A binder for this site on the archaeal cell division protein SepF has to cover nonpolar side chains spread over helix and strand, while accommodating the charged groups around them.

Target sequence: MQKESEKTIYLKAYPIKSYEEVKKVKDDVQAGNIVIIRFTPLVKKSLDELSKSVEELYKFVMSTGGDIARLGEDRIVITPPGIRIYREGGLKY

Starting design, a helical minibinder of 94 residues: NSVAFFAFNLIFIIDIILAKKEADEMKDLIKQLINIIDKALKDKGKFTEEEAKDIKEIAKLLKKIAKIDDVDEIKKKLKKVREKLKEILRKALQ

A model of the two together, with the target as the first chain:
Amino acid sequence: MQKESEKTIYLKAYPIKSYEEVKKVKDDVQAGNIVIIRFTPLVKKSLDELSKSVEELYKFVMSTGGDIARLGEDRIVITPPGIRIYREGGLKY
Amino acid sequence: NSVAFFAFNLIFIIDIILAKKEADEMKDLIKQLINIIDKALKDKGKFTEEEAKDIKEIAKLLKKIAKIDDVDEIKKKLKKVREKLKEILRKALQ
Repeated sequence: MQKESEKTIYLKAYPIKSYEEVKKVKDDVQAGNIVIIRFTPLVKKSLDELSKSVEELYKFVMSTGGDIARLGEDRIVITPPGIRIYREGGLKY
Repeated sequence: NSVAFFAFNLIFIIDIILAKKEADEMKDLIKQLINIIDKALKDKGKFTEEEAKDIKEIAKLLKKIAKIDDVDEIKKKLKKVREKLKEILRKALQ
């Protein structure tokens, strides 16, 4: 019997405080996980850093085939390929 | 596609602004958004002439909104800007 190490899909939730933390987000999603980030600390630091972070994450999902959407007032969900964010009758972007 | 990434980013930021409750905070963020747009327009080659025209219109609208003191009126006009950005994004993704 063989134990498989990557059958679990984790939902990971954490804040990001700087643009440099976008790499960790991309790594977690690349590993097959759903990531929810809270961006409030980043907005307080710099709207320019938030803008760069969001643009990079959008480029990332476009390149991987994943998905990205705002979740409530202060969070973003990012998904790997095969996991789409459902949008009831609204804008798919 | 540079304009698609940019339009998505602007929509995201507008939604952050729409969630604020105070006009002064909203106006400060709108001014920062205008600066982001102005920098992008100065980046040669980032947008086609037609795309740059659309983005310049967005900046003009935001500059007018930045002068408004009433939260409800700011939100009403920001929602119209958001709809224009959605159309820009939709066309860029076709």

All structures and binding effects described here are computed, not measured.

The binder's first helix lies across SepF's Phe39, Val54, Tyr58 and Ile76, its second covers SepF's Leu47, and its fourth reaches SepF's Tyr93. Mutated residues are always the binder's. Each design builds on the best design so far, and its mutations carry forward only if it outperforms that design.

## Design 1

The first helix receives arginine in place of Phe5, which touches SepF's Tyr58, Lys59 and Met62, and tryptophan in place of Phe8, which touches SepF's Val54, Tyr58, Ile68 and Tyr93. The design outperforms the start in silico, and both mutations stay. Arg5 forms a salt bridge with SepF's Glu55, while Trp8 sets a larger ring on much the same patch. Either could explain the gain.

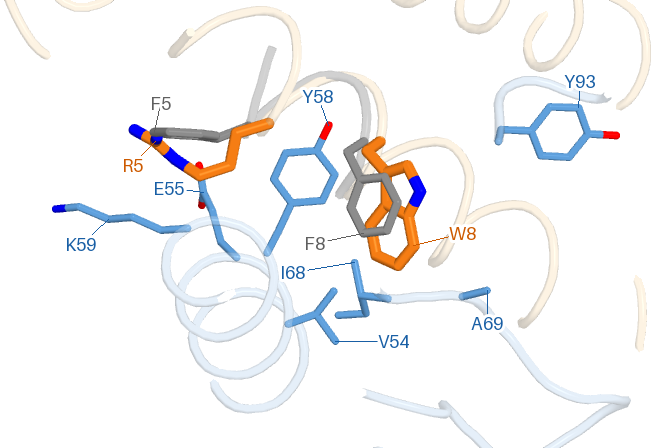
Arginine in place of Phe5 and tryptophan in place of Phe8 near SepF's Glu55 and Tyr58, with old side chains gray, new ones orange and target residues blue. The close-ups each come from a single predicted structure, whose polar contacts are dashed; the description keeps to bonds found in a majority of the models.

## Design 2

Arginine goes in place of Lys39, a second-helix residue paired with SepF's Asp48. The result matches the best design so far. The salt bridge persists, suggesting that either positive group serves.

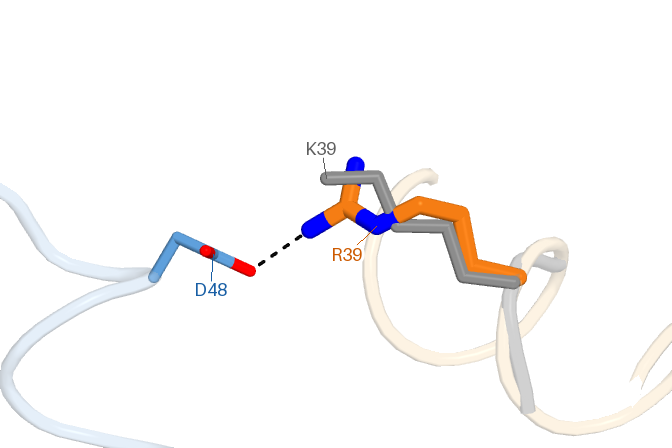
Arginine in place of Lys39, beside SepF's Asp48.

## Design 3

This design has tyrosine in place of Trp8, which rests on SepF's Val54, Tyr58 and Ile68, and leucine in place of Asn9, which hydrogen-bonds to SepF's Ser51. Performance is essentially unchanged. Tyr8 loses Ile68, while Leu9 trades the hydrogen bond for contact with SepF's Val54 and Glu55, so a loss and a gain may cancel.

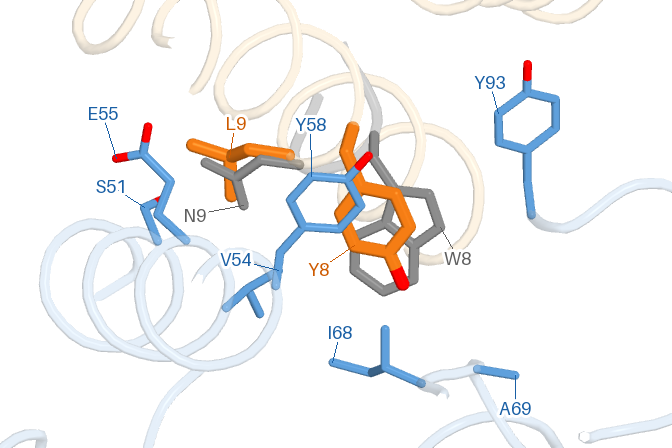
Tyrosine in place of Trp8 and leucine in place of Asn9, near SepF's Val54.

## Design 4

Tyrosine goes in place of Phe12, which sits among SepF's Phe39, Leu50, Val54, Arg70 and Ile76, and alanine in place of Leu29, which grazes SepF's Leu47. The design underperforms severely in silico and yields no reliable bound structure. Burying a hydroxyl may be costly, though the two mutations are not separated here.

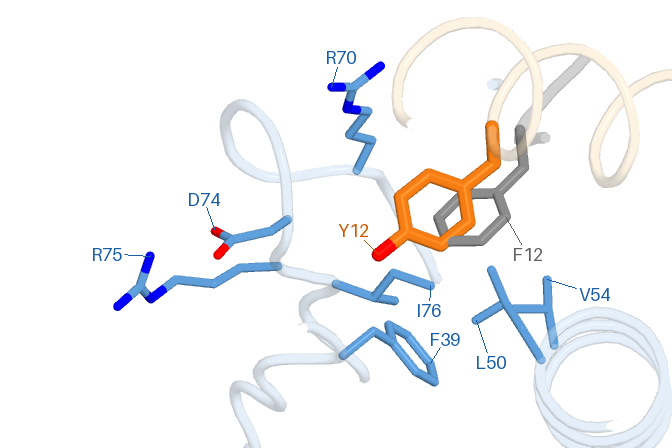
Tyrosine in place of Phe12, near SepF's Phe39 and Ile76.

## Design 5

The fourth helix takes tyrosine in place of Leu93, which only brushes SepF's Tyr58 and Lys92. This ties with the best design so far. The new hydroxyl hydrogen-bonds to Tyr58, apparently to little benefit.

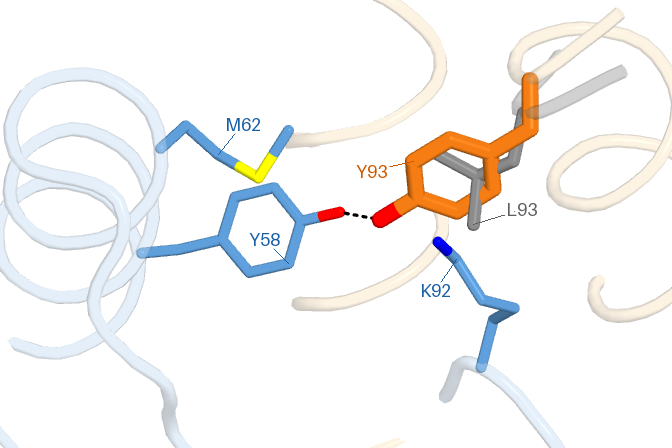
Tyrosine in place of Leu93, near SepF's Tyr58 and Lys92.

## Design 6

Methionine goes in place of Asn9, the hydrogen-bond partner of SepF's Ser51. In silico, it outperforms the best design so far by a wide margin and is kept. Met9 lies against SepF's Ser51 and Val54, and the binder's Ile13 now reaches SepF's Leu50. Flexible nonpolar packing seems worth more here than the hydrogen bond, perhaps because an amide must shed water to be buried.

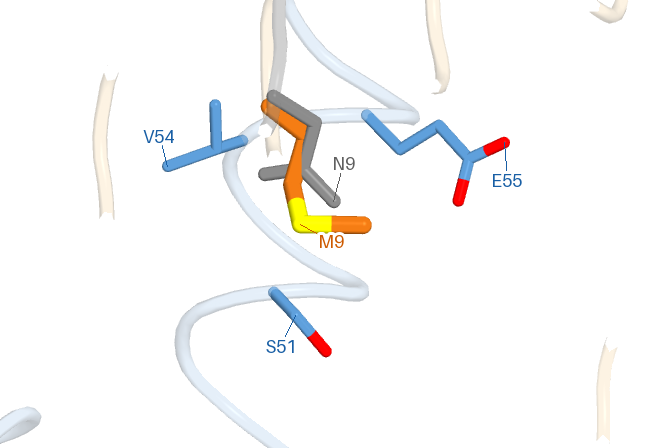
Methionine in place of Asn9, beside SepF's Ser51 and Val54.

## Design 7

Tryptophan goes in place of both Arg5, which pairs with SepF's Glu55, and Ile16, which touches SepF's Phe39 and Val43. The outcome is about the same. Trp5 loses the salt bridge but stays on SepF's Tyr58 and Lys59, and Trp16 finds no new partners for its extra bulk.

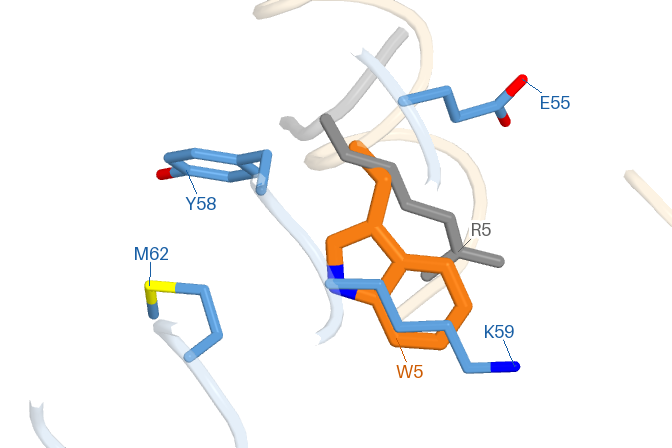
Tryptophan in place of Arg5, near SepF's Glu55, Tyr58 and Lys59.

## Design 8

Next come valine in place of Ile36, against SepF's Leu47 and Asp48, and tyrosine in place of Leu89, which scarcely reaches SepF's Tyr58 and Tyr93. The pair outperforms the best design so far in silico and carries forward. Tyr89 meets both target rings and hydrogen-bonds to Tyr58. Val36 settles on SepF's Leu47 and Ser51, and the binder's Gln32 gains a hydrogen bond to the Leu47 backbone. A closer fit of either helix could be responsible.

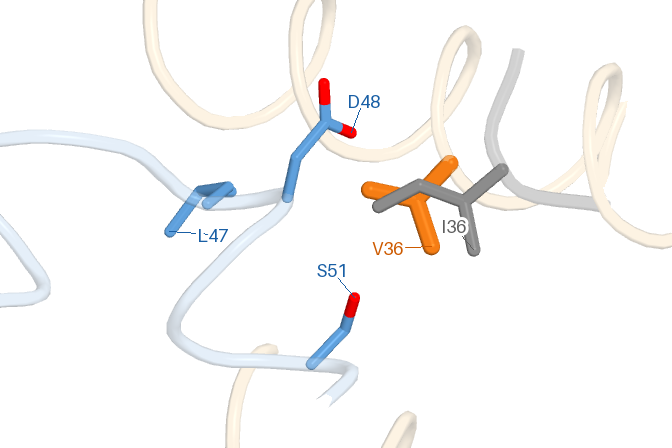
Valine in place of Ile36, near SepF's Leu47 and Ser51.

## Design 9

Tryptophan goes in place of Phe12, in its pocket around SepF's Phe39 and Ile76, and methionine in place of Ile13, on SepF's Leu47, Leu50 and Ser51. The design falls far behind, underperforming in silico. Met13 keeps the same partners, but Trp12 loses SepF's Val54, Asp74 and Arg75, and neighboring binder residues shed contacts too. An oversized ring is a plausible but unisolated cause.

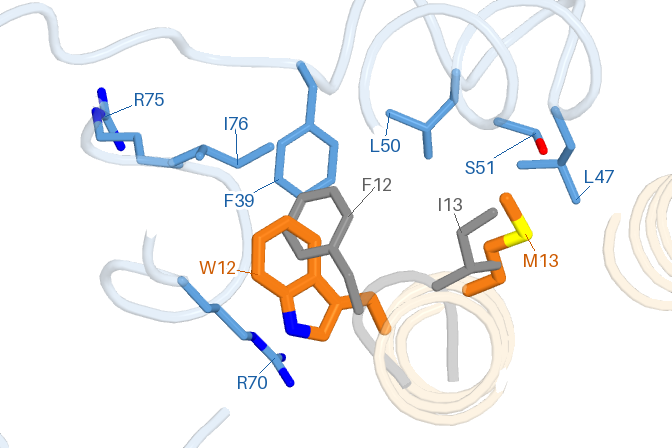
Tryptophan in place of Phe12 and methionine in place of Ile13, near SepF's Phe39 and Leu50.

## Design 10

The second helix takes histidine in place of Asn35, which has no lasting target contact, and methionine in place of Val36, on SepF's Leu47 and Ser51. Together they underperform badly in silico. Met36 keeps those partners, but the binder's Gln32 hydrogen bond and Lys39 salt bridge disappear. The longer side chain may push the helix away.

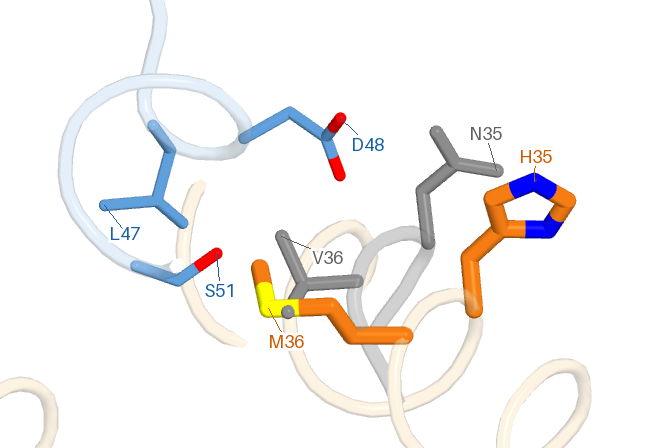
Histidine in place of Asn35 and methionine in place of Val36, near SepF's Leu47 and Asp48.

## Design 11

Alanine goes in place of Leu29, on SepF's Leu47, and arginine in place of Lys86, on SepF's Tyr93. Performance holds level. Arg86 keeps its contact, while Ala29 hardly reaches Leu47. This tolerance points to tyrosine at position 12 as the likelier problem in design 4.

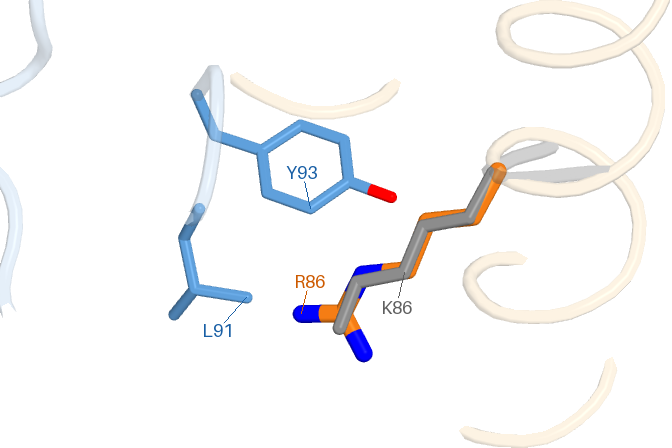
Arginine in place of Lys86, beside SepF's Tyr93.

## Design 12

Glutamate in place of Arg5 reverses the charge facing SepF's Glu55. The design is on a par with the best so far. Glu5 sits near a like charge yet still lies against SepF's Tyr58 and Lys59, so the salt bridge appears dispensable.

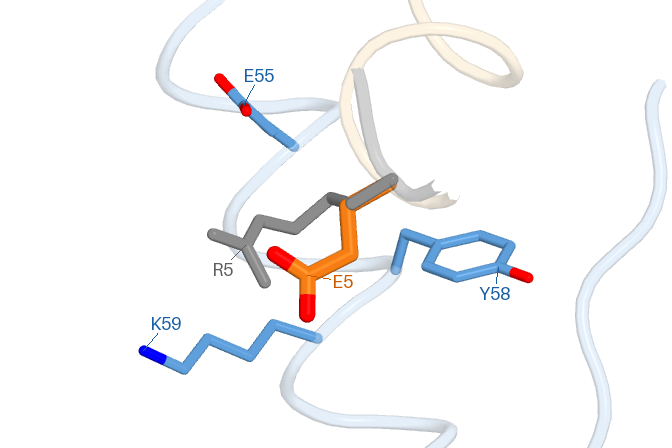
Glutamate in place of Arg5, near SepF's Glu55 and Lys59.

## Design 13

Tyrosine goes in place of Val36, which contacts SepF's Leu47 and Ser51. This design underperforms in silico. The ring leaves Leu47, reaches SepF's Asp48 and Lys52, and hydrogen-bonds to its Glu55. These polar partners probably fail to repay the lost nonpolar fit.

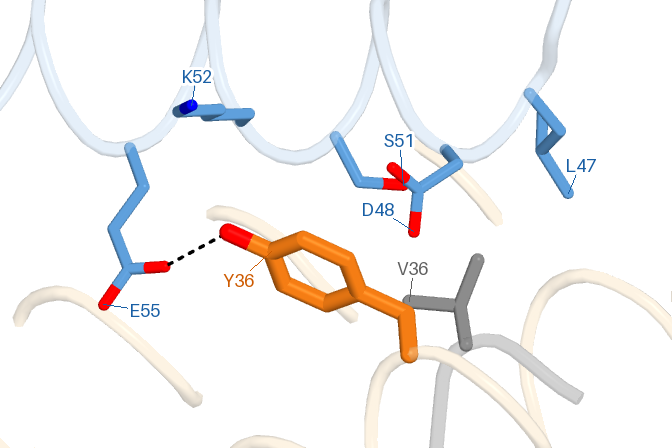
Tyrosine in place of Val36, near SepF's Leu47, Lys52 and Glu55.

## Design 14

Two starting residues return: asparagine in place of Met9, on SepF's Ser51, Val54 and Glu55, and isoleucine in place of Val36, on SepF's Leu47 and Ser51. In silico, the combination underperforms. Asn9 regains hydrogen bonds to Ser51 but gives up the other two partners, and the binder's Ile13 loses SepF's Leu50, consistent with design 6.

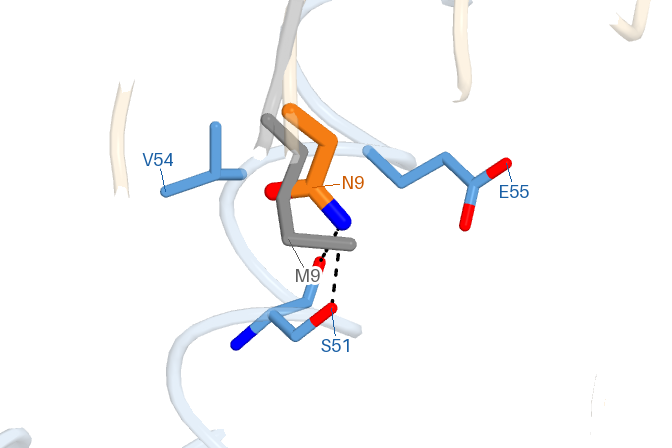
Asparagine in place of Met9, beside SepF's Ser51 and Val54.

## Design 15

The first helix gets arginine in place of Ile16, which touches SepF's Val43 and Asp74. It underperforms heavily in silico. Arg16 contacts only SepF's Phe39 and forms no salt bridge with Asp74, probably leaving an unpaired charge in nonpolar surroundings.

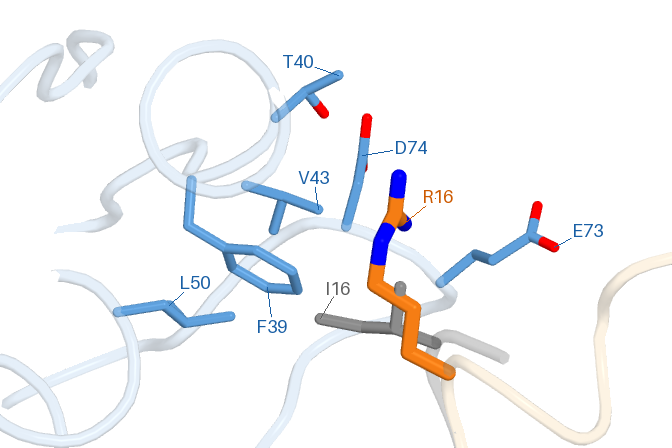
Arginine in place of Ile16, near SepF's Phe39, Val43 and Asp74.

## Design 16

Leucine goes in place of Arg5, on SepF's Glu55, Tyr58 and Lys59, and arginine in place of Lys86, on SepF's Tyr93. The result underperforms by a large margin in silico. Both positions keep their neighbors, though the Glu55 salt bridge goes and the binder's Ile11 and Val36 lose some packing. Earlier designs tolerate both Arg86 and the loss of that bridge, so the contacts do not explain this drop.

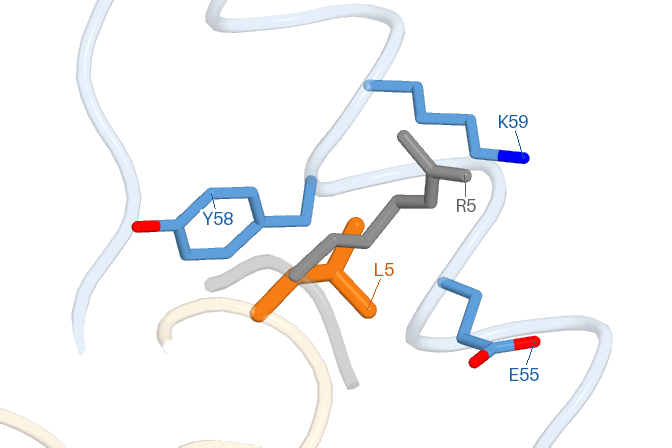
Leucine in place of Arg5, near SepF's Glu55 and Tyr58.

## Design 17

Valine goes in place of Trp8, which now spans SepF's Val54, Tyr58, Ile68, Ala69, Ile76 and Tyr93, and aspartate in place of Gln32, which hydrogen-bonds to the backbone of SepF's Leu47. The design greatly underperforms in silico. Val8 retains only the two tyrosines, and the shorter Asp32 loses the hydrogen bond. Either the emptied pocket or the missing bond may contribute.

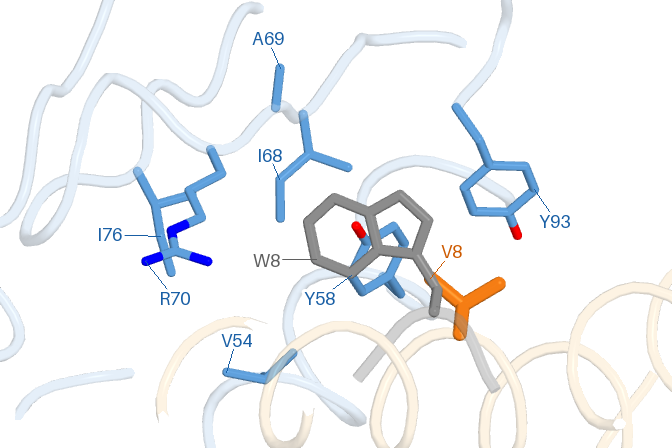
Valine in place of Trp8, near SepF's Val54, Tyr58 and Ile68.

## What the predictions favor

The best overall is design 8, which far outperforms the start in silico and has a confidently predicted interface. Its new residues are Arg5, Trp8, Met9, Val36 and Tyr89.

Final sequence: NSVARFAWMLIFIIDIILAKKEADEMKDLIKQLINVIDKALKDKGKFTEEEAKDIKEIAKLLKKIAKIDDVDEIKKKLKKVREKLKEIYRKALQ

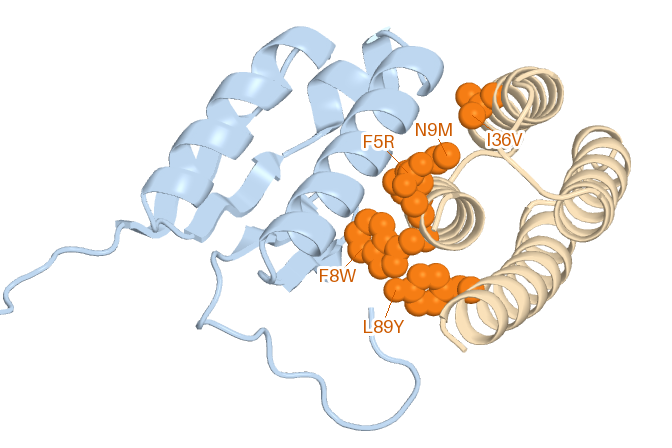
The final complex, with SepF pale blue, the binder pale orange and the side chains that differ from the start as orange spheres.

The predictions favor a nonpolar face on the binder's first helix: a large aromatic at position 8, phenylalanine at 12, an uncharged hydrophobic residue at 16, and methionine at 9, the only gain traced to a single mutation. On the second helix, they favor a compact residue at 36, with Gln32 and a positive charge at 39 engaging SepF's Leu47 and Asp48. Tyrosine at 89 suits SepF's Tyr58 and Tyr93, though its share of the gain is not isolated.

Binder positions 29 and 93 appear more forgiving, and position 5 accepts either charge, although leucine there is suspect. The changes to avoid are charge at 16, a return to asparagine at 9, bulk at 36 and, judging from paired mutations, a small residue at 8 or a larger or more polar ring at 12.